Mutating a nanobody against a NIPSNAP family protein

The target is a NIPSNAP family protein from Actinomycetes.

Target sequence: MITCVVDYTIDAAKVAEFERFAQRWIELVNEHGGTHHGYFLPSEGASDKALALFSFPSLAAYEEYRQLFGVHPDFVAADKIRDDSGCVLRYERSFMRPLLPD

Starting nanobody, numbered sequentially rather than by an antibody scheme: QVQLVESGGGLAQAGGSLRLSCAASGRTSSINGMAWFRQPPGKEREFVAAGILSNGKTYYADSVKGRFTISRDNAKNTVYLQMNSLKPEDTAVYYCAAFILDPGGTFDYTTYWGQGTQVTVSS

Modelled complex:
């Protein structure tokens, strides 16, 4: 199992739009072979940072999932939320080995 | 860079057929998927059909499922849209799109668009 950590810089004036984008992506990951662990939004501290964590059985499984980006209509519709609003300014991905509690 | 040229649009009668073509040139080896979108008069551009080049999976909007077929010729870097059982509601400008996965950019993919081809279906 491998966990993807997405570190977002968002437009702090557009958190509501980012939440709609995030909710759709939670559903998409869960529907397409992954397990989404949630989005974590600004509360105290930086007003423009968010995190998302999700897992796939392997990096090969993630690479197959990624083939849907830009092509599958549900993924295109989810990305339209981001693209129309400009809520995501940039992001970085890291792939990590999970160590989960028993 | 990818350039897309659509052809095959025109006038059709309801119940008729048309076949659209989209020829890709430039850095075509980087294309992950190709799609057709359409913009009906006075409406936003909407998804029609798409295909993933690496595995051949295809996706269709509900409104065209069973009537339209997306296909490709890899030797010619060309994608097709076979449109059967045409309806007046299919009248639109049809746009070809190509998607390249972005390994390290701000977004997961970049979209290239063609100029569009008009399809008109009379009743």

All structures here are modelled, and every effect on binding is a prediction rather than a measurement.

The first trial makes D102N in the binder's CDR3 loop. Versus the starting design, the variant is predicted to be about as good a binder. The aspartate only grazes target R66, while the asparagine forms a backbone hydrogen bond to it. Such a bond needs no particular side chain, and gaining it while losing the negative charge brings no clear benefit. D102 stays.

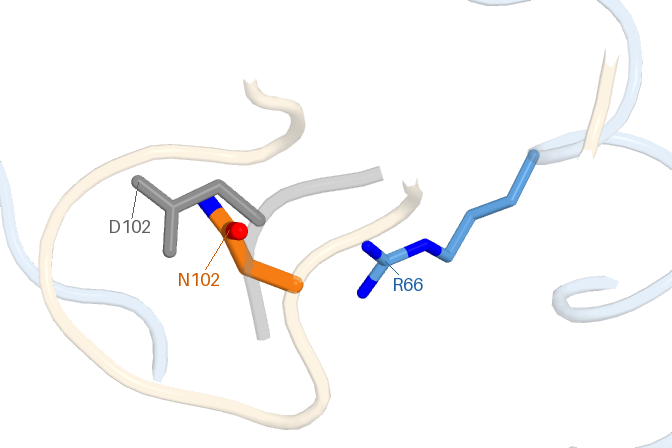
D102N beside target R66, with the old side chain in gray, the new one in orange and the target in blue. Dashes in these pictures mark polar contacts in a single prediction; the description keeps to bonds found in a majority of the models.

Trial 2 makes N32V in CDR1. With this mutation, the binder is expected to hold the target more loosely. N32 hydrogen bonds to the backbone of target Q67, which valine's hydrocarbon side chain cannot do. The variant has no reliable bound arrangement, so the missing bond is only a plausible cause. N32 is kept.

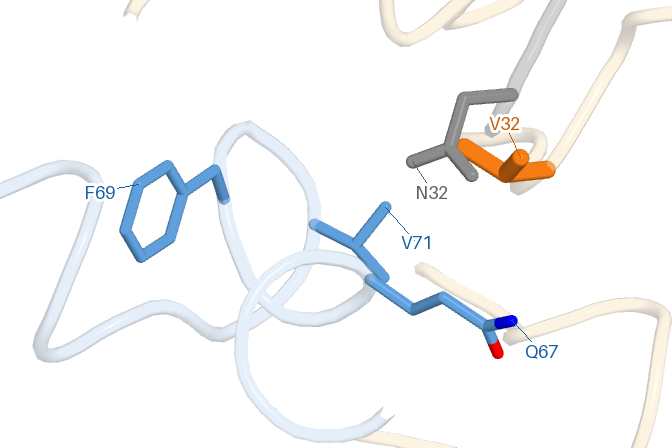
N32V with target Q67, F69 and V71.

In trial 3 the binder acquires G105K in CDR3, and the complex is predicted to be less stable. The glycine has no consistent partner on the target, and the lysine variant cannot be placed with confidence, so contacts do not explain the result. A long, positive side chain may be unwelcome near target R93. The mutation is dropped.

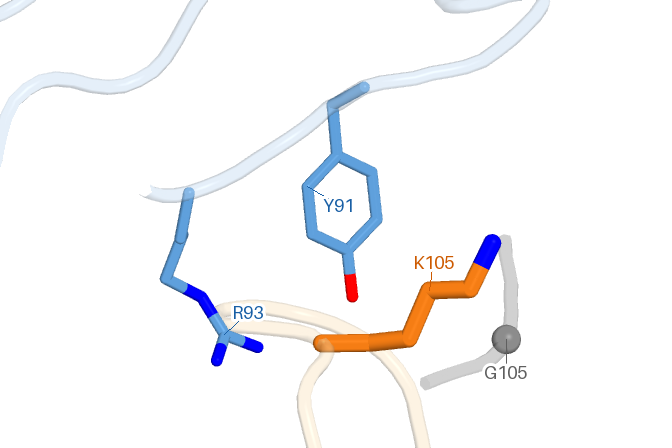
G105K laid onto the earlier design's pose, with target Y91 and R93.

Trial 4, F107V in CDR3, leaves the predicted affinity about where it was. The phenylalanine only brushes target Y91, whereas the smaller valine rests against it. Closer contact may make up for the reduced hydrophobic surface, but there is no net gain, and F107 remains.

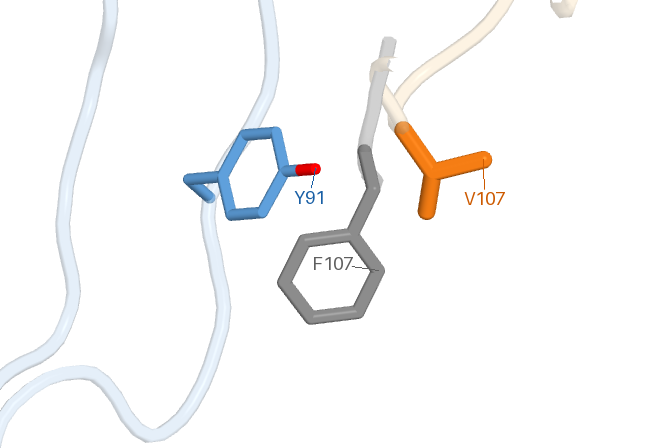
F107V with target Y91, the old binder laid onto the new pose.

Trial 5 puts A50T in CDR2, giving what is predicted to be a poorer binder than the best design so far. The alanine's methyl group sits against target V71. Threonine adds a branch and a hydroxyl, which may crowd this small nonpolar contact, although the variant's placement is too uncertain to confirm that. A50 stays.

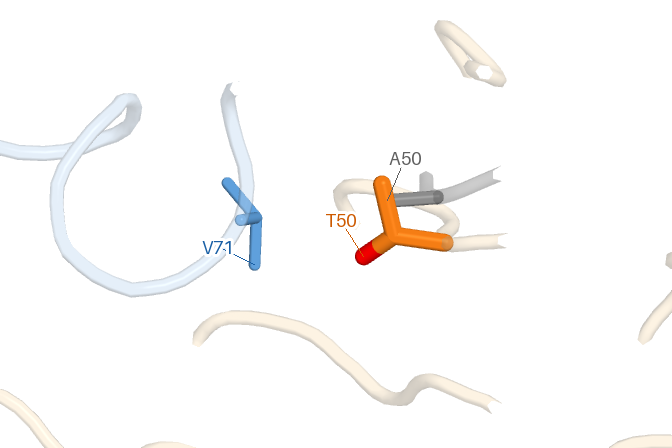
A50T beside target V71.

For trial 6, Y109T in CDR3, the modelled interface is far worse than that of the best design so far. The tyrosine lies against target F69, G70 and D79 and also hydrogen bonds to D79. No dependable pose emerges for the variant. Threonine retains a hydroxyl, but it probably lacks both the reach to make that bond and the broad surface of the ring. Y109 is retained.

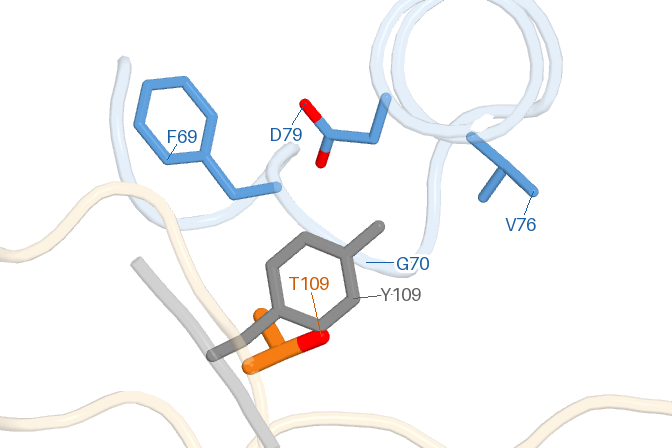
Y109T with target F69, G70, V76 and D79.

Trial 7 makes F99I in CDR3. Versus the best design so far, this variant is predicted to be a much stronger binder. The phenylalanine contacts target G70, while the isoleucine contacts both G70 and V71. A branched aliphatic side chain seems to fit this target loop better than a flat ring, so shape can count for more than size. F99I is carried forward.

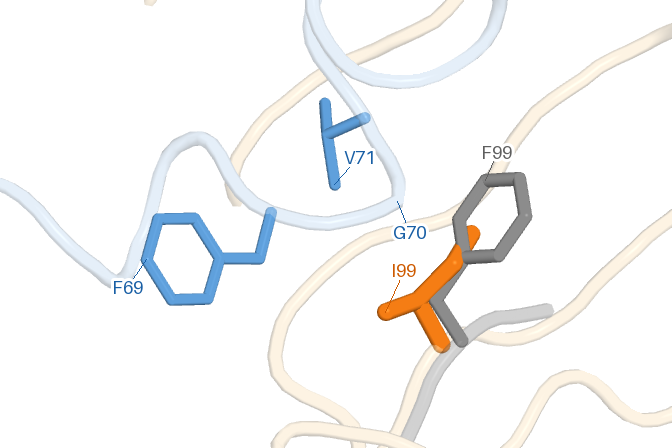
F99I with target F69, G70 and V71.

With T106Y in CDR3, trial 8, the binder is expected to bind about as before. Both residues make a backbone hydrogen bond to target Y91, and the tyrosine also leans on target R90. The main chain appears to do the useful work here, with the added ring contact contributing little. T106 stays.

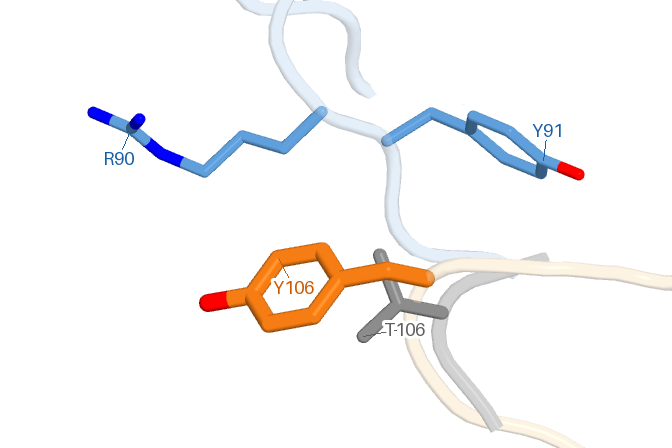
T106Y beside target R90 and Y91.

If the binder acquires Y109E, as in trial 9, the complex is predicted to be less stable. The glutamate still touches target F69, but it loses the tyrosine's contact with target G70 and its hydrogen bond to target D79. It also puts a negative charge beside that aspartate. Trading a hydrogen bond donor for a repelling charge probably adds to the cost of removing the ring, and the mutation is set aside.

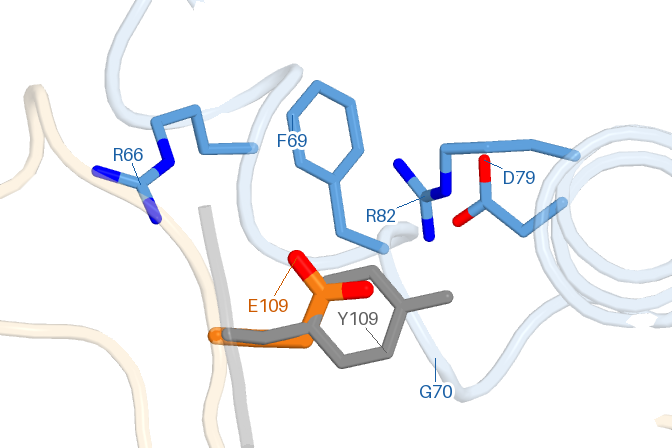
Y109E with target R66, F69, G70, D79 and R82.

Trial 10, Y59I in CDR2, decreases the binder's predicted affinity. The tyrosine spans target V71, H72 and P73, whereas isoleucine reaches only the latter two. Hydrophobic character alone seems insufficient, and the ring's length and breadth probably let it cover more of the loop. Y59 is kept.

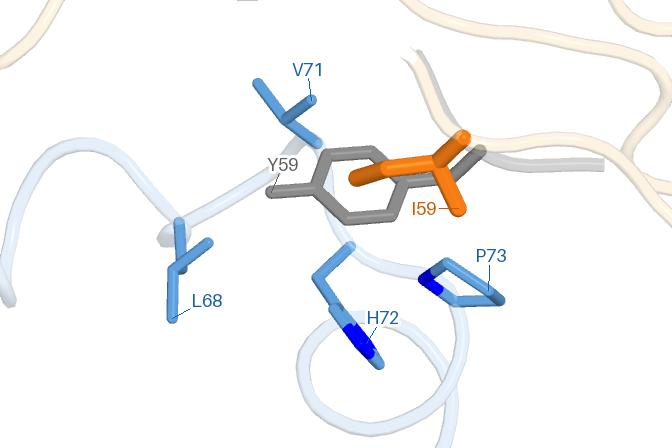
Y59I with target L68, V71, H72 and P73.

Trial 11 puts G104Y in CDR3, and the result is predicted to be on par with the best design so far. Neither glycine nor tyrosine makes a lasting contact with the target. The position apparently has room for a large side chain but offers it nothing to grip. G104 remains.

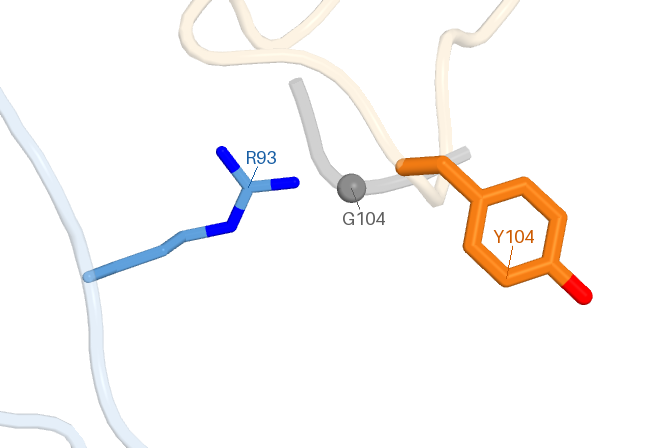
G104Y shown with target R93.

For trial 12, N55S in CDR2, the modelled interface is about as good as that of the best design so far. The asparagine makes only glancing contact with target Q67, and the shorter serine has no regular partner. So marginal a contact seems to cost little when lost. With nothing gained, N55 stays.

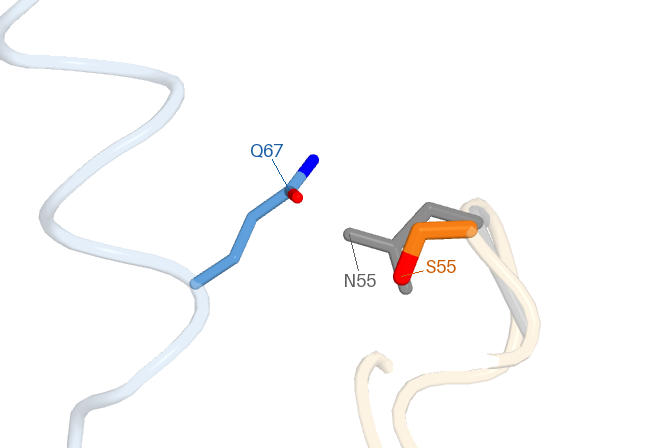
N55S shown with target Q67.

Trial 13 makes I99P in CDR3. Versus the best design so far, the variant is predicted to be a much weaker binder. Proline touches target G70 and V71 just as isoleucine does, so the contact partners do not explain the drop. Proline restricts the backbone and removes its amide hydrogen, which may disturb the base of CDR3. I99 is retained.

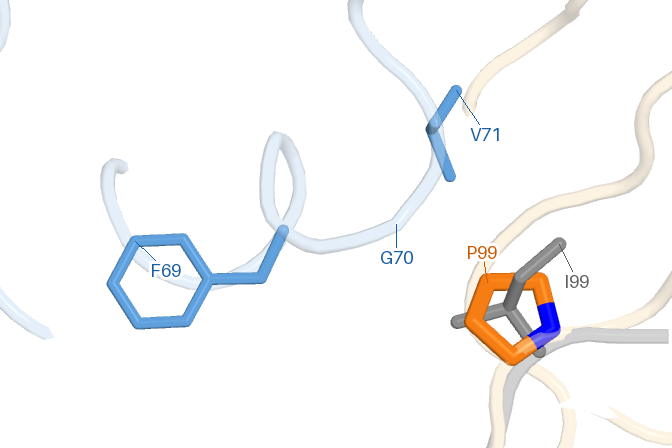
I99P with target F69, G70 and V71.

Once G105P is introduced in trial 14, the binder is expected to bind more tightly. In the best design so far, the glycine only skims target R93. The proline rests against target E92, and its backbone hydrogen bonds to the backbone of target R93.

Its CDR3 neighbours adjust too. Binder T106 gains a backbone hydrogen bond to target R93, and binder F107 gains one to target R66 while settling against R93. Binder D108 gives up its backbone bond to target Y91. Proline may hold this part of the loop in a shape that suits the target strand, something the flexible lysine tried earlier would not do. G105P is carried forward alongside F99I.

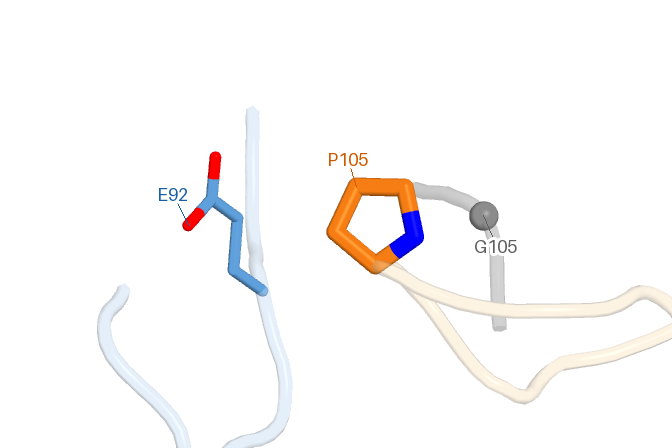
G105P beside target E92.

In trial 15 the binder acquires A50M, and the complex is predicted to be far less stable. Methionine keeps the contact with target V71, and binder Y59 picks up one with target L68. However, binder N32 loses both its hydrogen bond and its packing with target Q67, and binder F37 comes away from target V76. These scattered losses suggest that the longer side chain shifts how the whole nanobody sits. A50 stays.

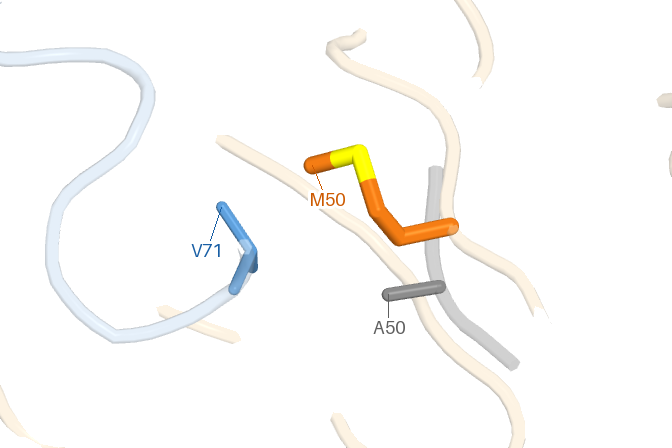
A50M beside target V71.

Trial 16, D102I in CDR3, lowers the predicted affinity. The backbone hydrogen bond to target R66 survives, and binder I52 gains a contact with target L68. Against that, binder T106 no longer rests on target Y91, and binder D108 loses a salt bridge to target R82. Asparagine was tolerated here in the starting design, so the cause may be less the lost charge than a branched, nonpolar side chain unsettling the loop. D102 is kept.

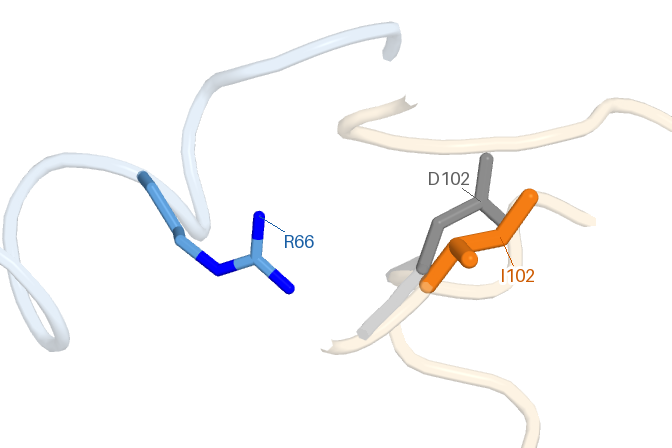
D102I beside target R66.

Trial 17 puts A50D in CDR2, giving a binder predicted to be poorer than the best design so far. The aspartate still meets target V71, but binder N32 loses its packing against target Q67. Pressing a charged group onto a valine costs it favorable contact with water. Since threonine and methionine also fare worse here, added bulk is probably the shared problem. The mutation is not adopted.

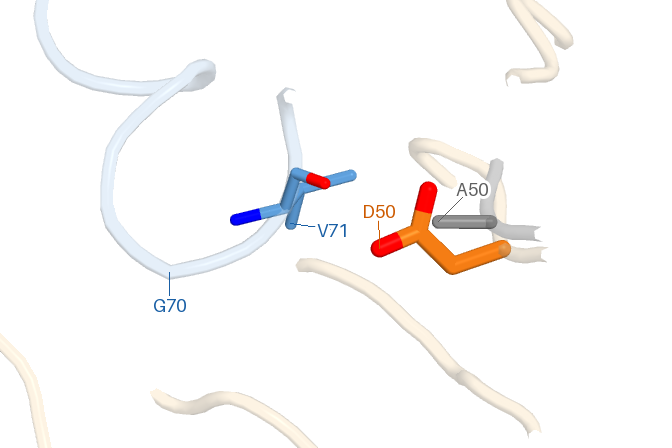
A50D with target G70 and V71.

The best design overall is the one from trial 14, carrying F99I and G105P. It is predicted to bind far better than the starting nanobody, and its interface is modelled with confidence.

Final sequence: QVQLVESGGGLAQAGGSLRLSCAASGRTSSINGMAWFRQPPGKEREFVAAGILSNGKTYYADSVKGRFTISRDNAKNTVYLQMNSLKPEDTAVYYCAAIILDPGPTFDYTTYWGQGTQVTVSS

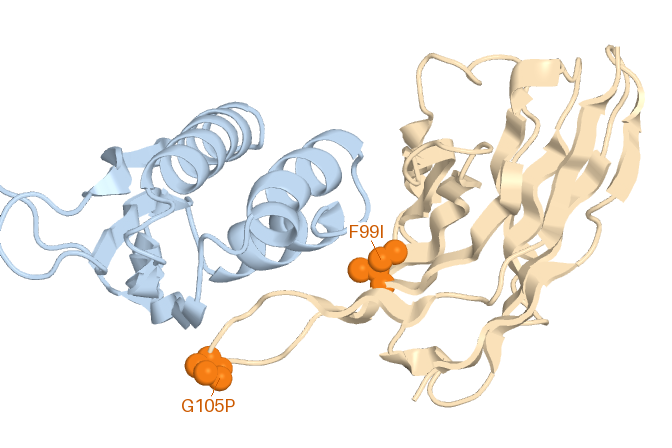
The whole final complex, with the target in pale blue, the binder in pale orange and the side chains that differ from the start as orange spheres.

The predictions favor a binder that fits closely around the target's F69 to H72 loop and the helices beside it. On the binder, that means a small alanine at 50, a branched isoleucine at 99, and tyrosines at 59 and 109, the latter hydrogen bonding to target D79. They also favor asparagine at 32, which can bond to the backbone of target Q67. Binder F37, F47, I52 and L101 add packing, and E44, S54 and D108 add polar contacts, though no trial tests these positions.

Along the target strand from Y91 to F95, and at target R66, the predictions favor a CDR3 shaped to make backbone hydrogen bonds, with proline at binder position 105 and a small polar residue at 102. The mutations tried at binder positions 55, 104, 106 and 107 make little predicted difference. The changes to avoid, according to the models, are extra bulk or charge at 50, loss of the ring at 59 or 109, an acidic residue at 109, valine at 32, isoleucine at 102, lysine at 105 and proline at 99.